Mutating a minibinder against a Microbacterium envelope stress response protein

The target is an Asp23/Gls24 family envelope stress response protein from Microbacterium.

Target sequence: MSEEEAAELAARIEKDLLAEPGVSVVYPASGAGLLREAAANLLGSGDTGPRVAIRAGDPLRVDVALGLDQARPAGETARAVQRMIRQAAAGPVQIRITVAHLEVPPESSGG

Starting binder sequence: PVAPVPLDDPGTVLGFNPEQVAVFARMGDGRPLSRRQRRMWRLLRRQFDPELLERAQRAARRAAR

In silico complex, binder last:
């Protein structure tokens, strides 16, 4: 896979992640091991690297770091993301989905 | 960092942030949780199935050793 093909795939996955129910934020992939506040600070800086990290190889490696909301259980969202990435890659792929943040439901906003 | 936790098959793994990993490690060791950590545990329990949570606890314990 060429660098251009990887960039196109990364852009497609990022677009689809932002449209995926349950995904509220896509952090830079470099923020996967960070606390939520540090990962969020990367969003505000100008040079944070890709949101979808693709590493060429056999299998291809895809790494994403996500903030997930309460639209559905995070496990269901993660499985939907897995299926979407596999469909986009159209070949053998190893996927890492880091749950960088789980949004807390607003306790008083409903009442 | 926590060792990756398989989602459905070995080709897809979940990672967790350090705060989540700390909760998994403490739960796996039977150590008490702070008030903030208990709130985080309640969220995790609603978000993931029990078998995945057990795997995450084991993975967090192994990473801590």
């Amino acid at each position: 896979m060429s660098e251009e093909e990887a960039a196109e795939l990364a852009a497609r996955i990022e677009k689809d992640l932002l449209a995926e129910p349950g995904v509220s934020v896509v952090y830079p992939a470099s923020g996967a091991g960070l606390l939520r506040e540090a990962a969020a600070n990367l969003l505000g800086s100008g040079d944070t690297g890709p949101r979808v990290a693709i590493r060429a190889g056999d299998p291809l490696r895809v790494d994403v770091a996500l903030g997930l909301d309460q639209a559905r259980p995070a496990g269901e969202t993660a499985r939907a993301v897995q299926r979407m990435i596999r469909q986009a890659a159209a070949g053998p792929v190893q996927i890492r989905i880091t749950v960088a943040h789980l949004e807390v439901p607003p306790e008083s906003s409903g009442g | 960092p926590v060792a990756p936790v398989p989602l459905d098959d070995p080709g897809t793994v979940l990672g967790f942030n350090p705060e989540q990993v700390a909760v998994f490690a403490r739960m796996g060791d039977g150590r008490p949780l702070s008030r903030r950590q208990r709130r985080m545990w309640r969220l995790l329990r609603r978000q993931f199935d029990p078998e995945l949570l057990e795997r995450a606890q084991r993975a967090a314990r192994r990473a801590a050793r």

Every structure and binding outcome described here is computed rather than measured.

1. The starting binder receives P4->R/Q47->H. P4 makes no steady contact, while Q47, in helix 2, hydrogen-bonds to target Q70, A74 and G75. Following these mutations, the binder is predicted to bind more tightly, and it becomes the parent. H47 preserves those bonds, R4 lies against target R96 despite their like charges, and binder L14 reaches target V99. The added packing may explain the gain, though neither mutation is tested alone.

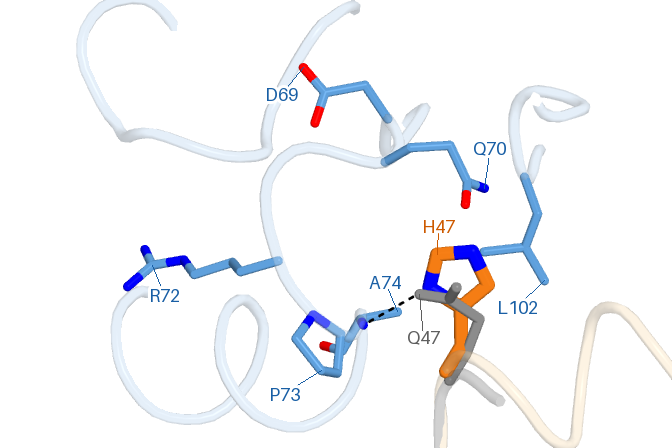
Q47->H near target Q70, A74 and L102, with the old side chain gray, the new one orange and target residues blue. In every panel, a dashed line is a polar contact in that particular model; only those that persist from model to model count as bonds in the text.

2. G15->L/F16->L alters strand 2, where G15 pairs with the backbone of target I97 and V99, and F16 rests on V99. I'd call this a predicted loss, so the parent stays. L15 keeps the pairing and meets target R96 and T98, but L16 loses contact and binder R4 no longer packs against R96. The new packing apparently cannot replace the old.

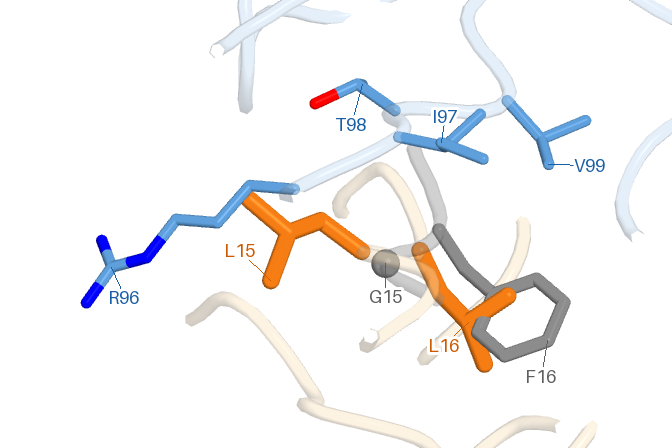
G15->L/F16->L beside target R96, I97, T98 and V99.

3. D9->W/N17->F replaces loop residues: D9 forms a salt bridge with target R86, and N17 hydrogen-bonds to the backbone of target A100. In this variant, modelled binding is far weaker than in the parent. W9 lies against target Q82, and F17 against T98 and A100. The rings probably compensate poorly for the lost polar bonds.

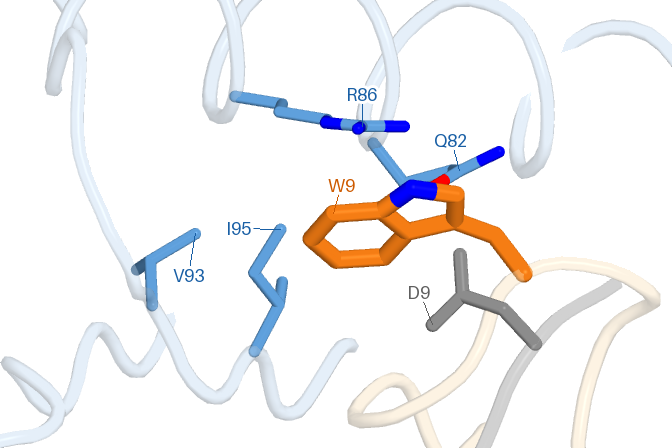
D9->W near target Q82, R86, V93 and I95.

4. Next comes L7->F/V13->T/L14->I/G28->A. Loop residue L7 touches target A78, R79 and Q82; in strand 2, V13 touches target R96, and L14 touches I97 and V99; G28 has no steady contact. With these mutations, the binder is expected to bind more tightly and becomes the parent. F7 covers A78 and R79, T13 keeps the backbone pairing, and I14 rests on V99. Binder R4 gains hydrogen bonds to target I97 and T98, and binder D9 to target Q82. Threonine and isoleucine both favor strands and may seat this segment better, but no single mutation can be credited.

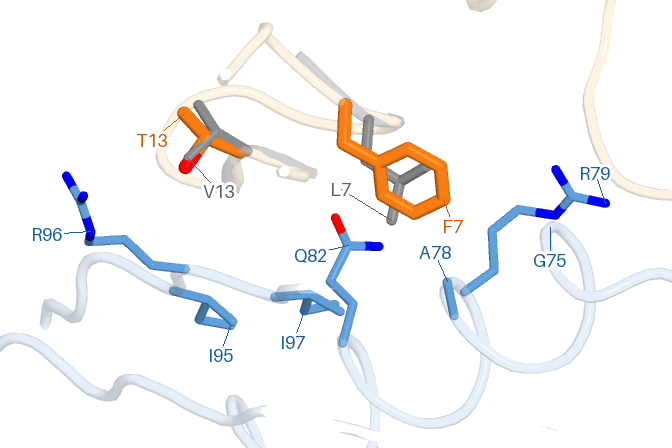
L7->F/V13->T near target A78, R79, I95, R96 and I97.

5. R4->I/T12->S changes both strands. R4 hydrogen-bonds to target I97 and T98, while T12 bonds to target Q82 and R86 and nestles against Q82 and I95. I'd expect this pair to be a loser for binding. I4 still touches target R96, but its side chain cannot hydrogen-bond; S12 keeps its bonds but, lacking threonine's methyl group, loses the packing. Either loss could matter.

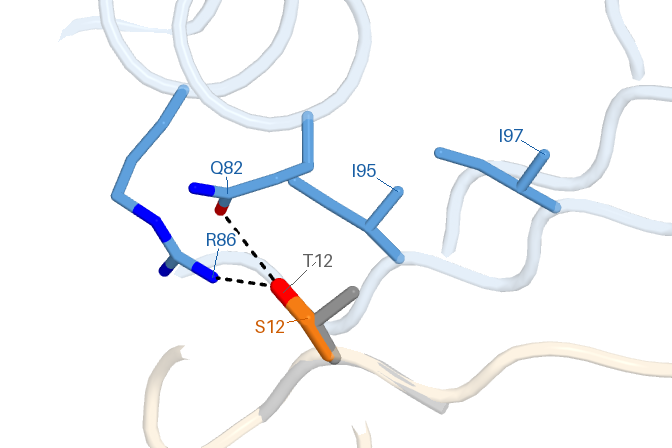
T12->S near target Q82, R86, I95 and I97.

6. R4->I/G11->N/I14->F/G15->L replaces the same arginine, the glycines paired with the backbone of target I95, I97 and V99, and the isoleucine on V99. In this variant, predicted binding is much weaker than in the parent. The pairing survives, and F14 also reaches target A78 and I97, but I4 loses contact. Removing the arginine's bonds while adding bulk to the strand is a plausible cause.

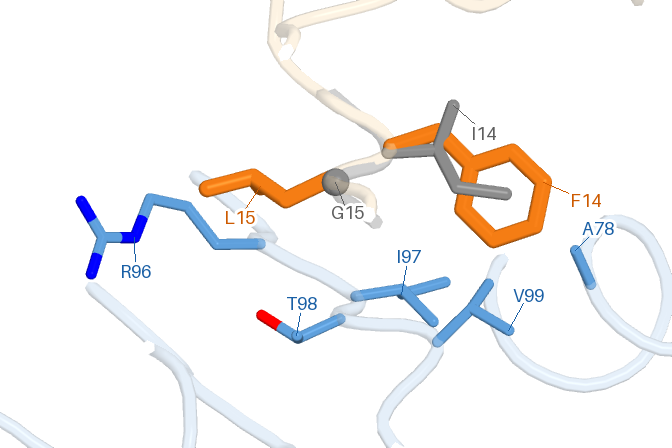
I14->F/G15->L near target A78 and R96 through V99.

7. F7->Y/D8->S/D9->L/G11->N rewrites the loop facing the target helix. F7 touches target A78 and R79, D8 touches R79 and Q82, D9 bridges to R86, and G11 pairs with target I95. Following these mutations, the binder is predicted to bind far less tightly. Y7 hydrogen-bonds to target G75 and S8 to R79, while L9 merely leans on Q82. Stripping both acids from beside the target's arginines may contribute.

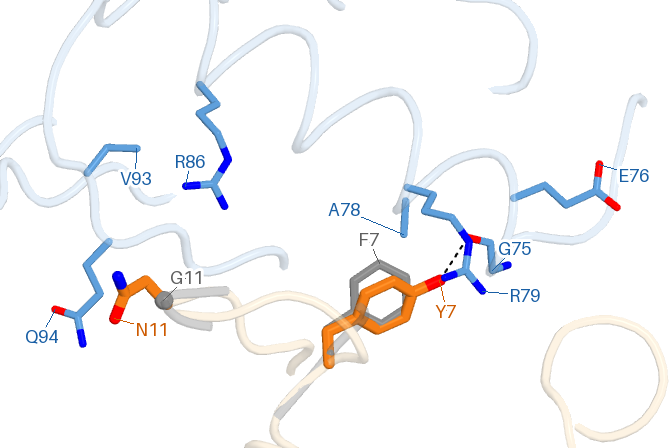
F7->Y/G11->N near target G75, A78, R79, R86 and Q94.

8. P6->I/L52->T changes residues in strand 1 and helix 3 that have no steady target contact. I'd call it a loss in modelled binding. Neither replacement engages the target, but binder R4 loses its bond to target I97, and binder D9 its bond to Q82. Proline's rigidity may help position those neighbors.

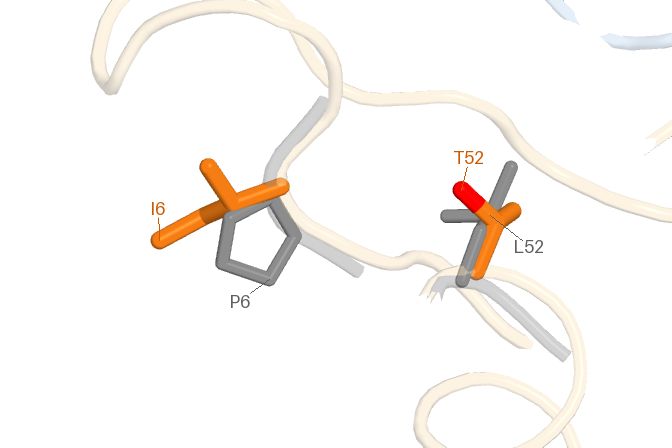
P6->I/L52->T, with no target residue close enough to draw.

9. P10->Q/T12->W/T13->Y/N17->W alters strand 2 and its flanks. P10 hydrogen-bonds to target R86, T12 to Q82 and R86, T13 to I95 and I97, and N17 to A100. Here the computed bond with the target is far weaker than in the parent. The rings pack broadly, W12 reaching target A78, R79 and I97, but the hydrogen bonds from positions 12 and 17 vanish and binder R4 leaves target R96. Bulk seems a poor substitute for these interactions.

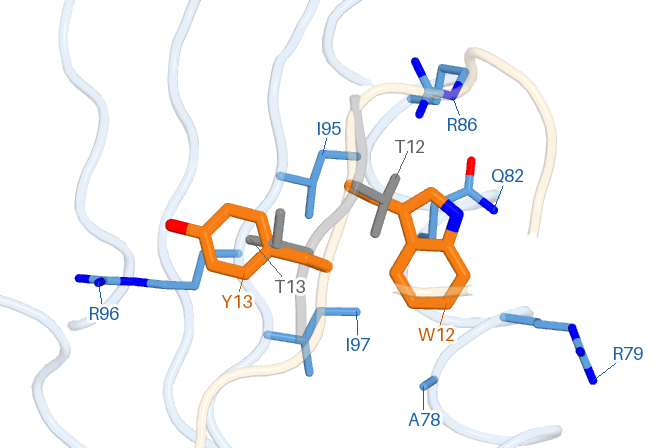
T12->W/T13->Y near target A78, Q82, R86, I95 and R96.

10. D8->G/L52->T removes a side chain touching target R79 and Q82 and changes one with no steady contact. Following these mutations, the binder is predicted to bind about as tightly as the parent, which is retained. G8 loses contact, while binder F7 gains target G75. D8 thus appears dispensable, and the loss in trial 8 more likely stems from P6->I.

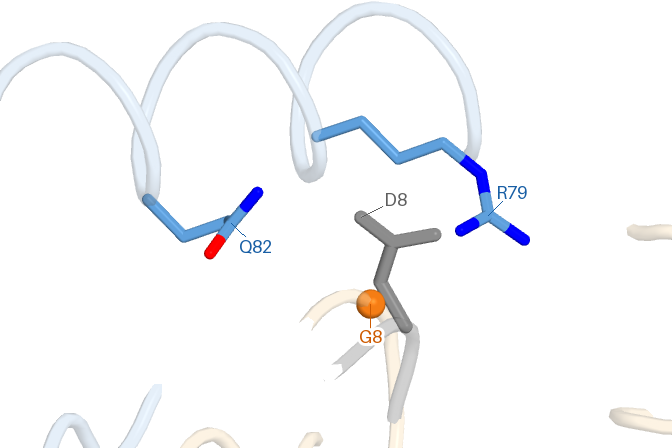
D8->G near target R79 and Q82.

11. M27->V/A59->V affects residues in helices 1 and 3 that do not engage the target. I'd call this neutral for predicted binding, and the parent stays. Binder L43 now meets target P105, but both valines remain outside the interface, which probably explains the tolerance.

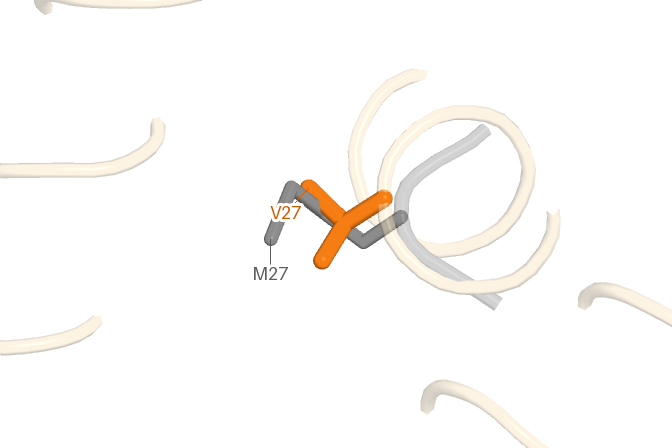
M27->V, with no target residue close enough to draw.

12. A22->R/R45->Q changes charges in helices 1 and 2, again at residues without steady contacts. In this variant, computed binding is about as strong as in the parent, which is kept. Neither new side chain finds a target partner, so charge here seems to matter little.

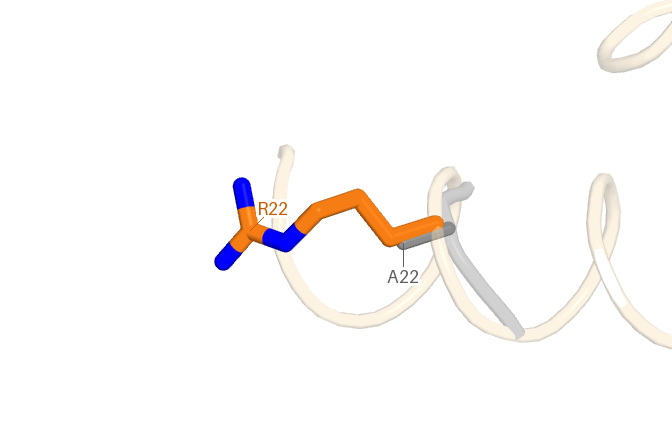
A22->R, with no target residue close enough to draw.

13. I14->M/L43->K/L44->V/R46->P alters strand 2 and helix 2. I14 rests on target V99 and L44 on target L102, while L43 and R46 only graze target loops. With these mutations, the binder is expected to bind far less tightly. M14 keeps V99 and K43 meets target V104, but V44 scarcely reaches L102 and binder F16 loses V99. Poorer hydrophobic packing and a proline within a helix are both plausible causes.

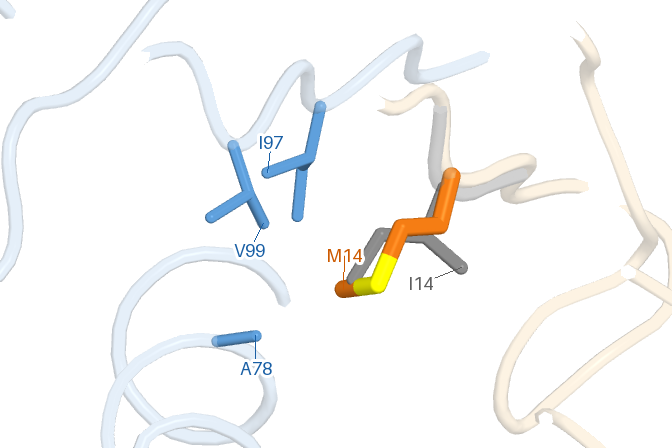
I14->M near target A78, I97 and V99.

14. Q20->V/R46->S changes helical residues at the rim, where Q20 brushes target V99 and L102, and R46 brushes target P73. I'd call this a predicted loser. V20 makes no steady contact, S46 still grazes P73, and binder L44 and H47 no longer pack against L102. The cost may therefore be indirect.

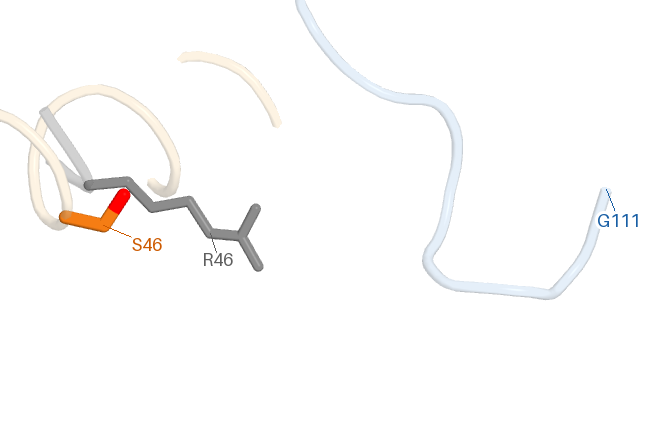
R46->S near target G111.

15. D8->G/D49->E changes loop acids: D8 touches target R79 and Q82, and D49 just reaches R79. In this variant, modelled binding is about as strong as in the parent, which stays. G8 only grazes R79, E49 makes no steady contact, and binder F7 again gains target G75. Binder D9 loses its salt bridge to target R86, suggesting that this bridge is not essential by itself.

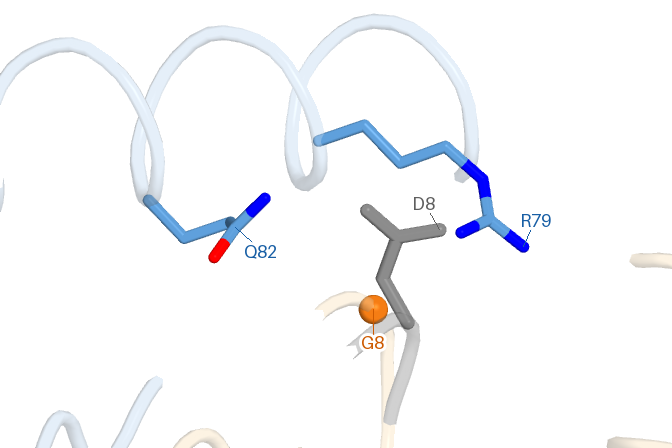
D8->G beside target R79 and Q82.

16. I14->D/R46->L replaces the isoleucine on target V99 and the arginine skimming target P73. Following these mutations, the binder is predicted to bind far less tightly. L46 meets target P105, but D14 has no steady contact, the binder shifts on the target, and its R4 loses the bonds to target I97 and T98. A carboxylate is probably unwelcome on this hydrophobic patch.

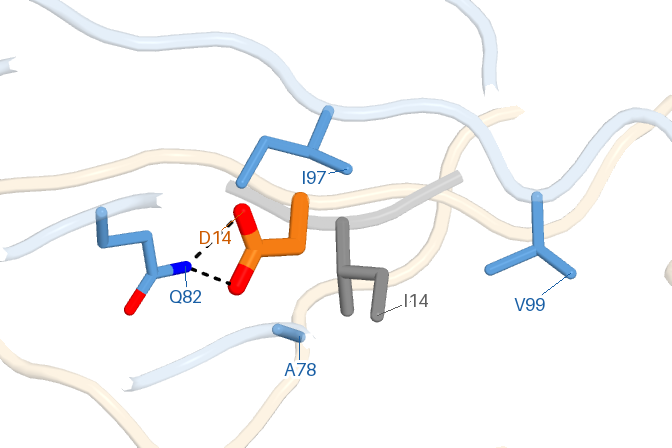
I14->D near target A78, Q82, I97 and V99.

The best design is the parent made in trial 4, carrying P4->R/L7->F/V13->T/L14->I/G28->A/Q47->H. It is predicted to bind far better than the start, with a confidently modelled interface.

Final binder sequence: PVARVPFDDPGTTIGFNPEQVAVFARMADGRPLSRRQRRMWRLLRRHFDPELLERAQRAARRAAR

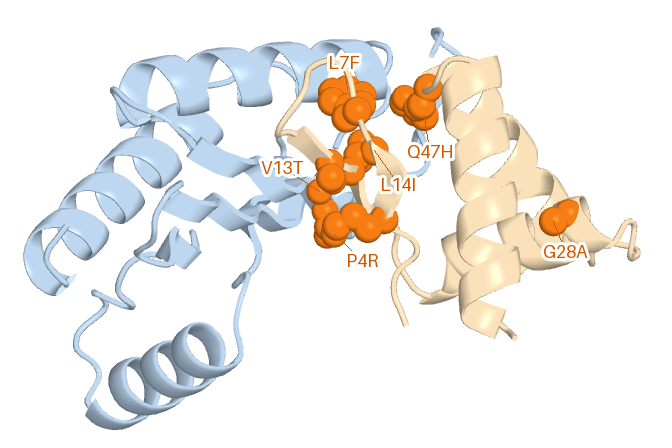
The final complex, with the target pale blue, the binder pale orange and side chains that differ from the start as orange spheres.

The predictions favor a binder whose residues 11 to 15 pair with the backbone of target I95, I97 and V99. Along this stretch they favor compact residues (G11, T12, T13 and G15), with hydrophobic I14 and F16 against V99. Polar side chains secure the edges: binder R4 bonds to target I97 and T98, T12 to target Q82 and R86, and N17 to target A100. Against the target helix, they favor nonpolar F7 and an acid at position 9, although its salt bridge can lapse. Binder L44, H47 and F48 supply hydrophobic or ring surfaces for target L102, A74 and G75, with H47 also bonding to Q70.

Binder positions 8, 22, 27, 45, 49, 52 and 59 tolerate the substitutions in the neutral trials. The predictions disfavor losing R4 or P6, aromatic rings at 9, 12 or 17, leucine at 15, an acid at 14, and loosening helix 2 from target L102. Each of these cautions is inferred from mutations made in combination.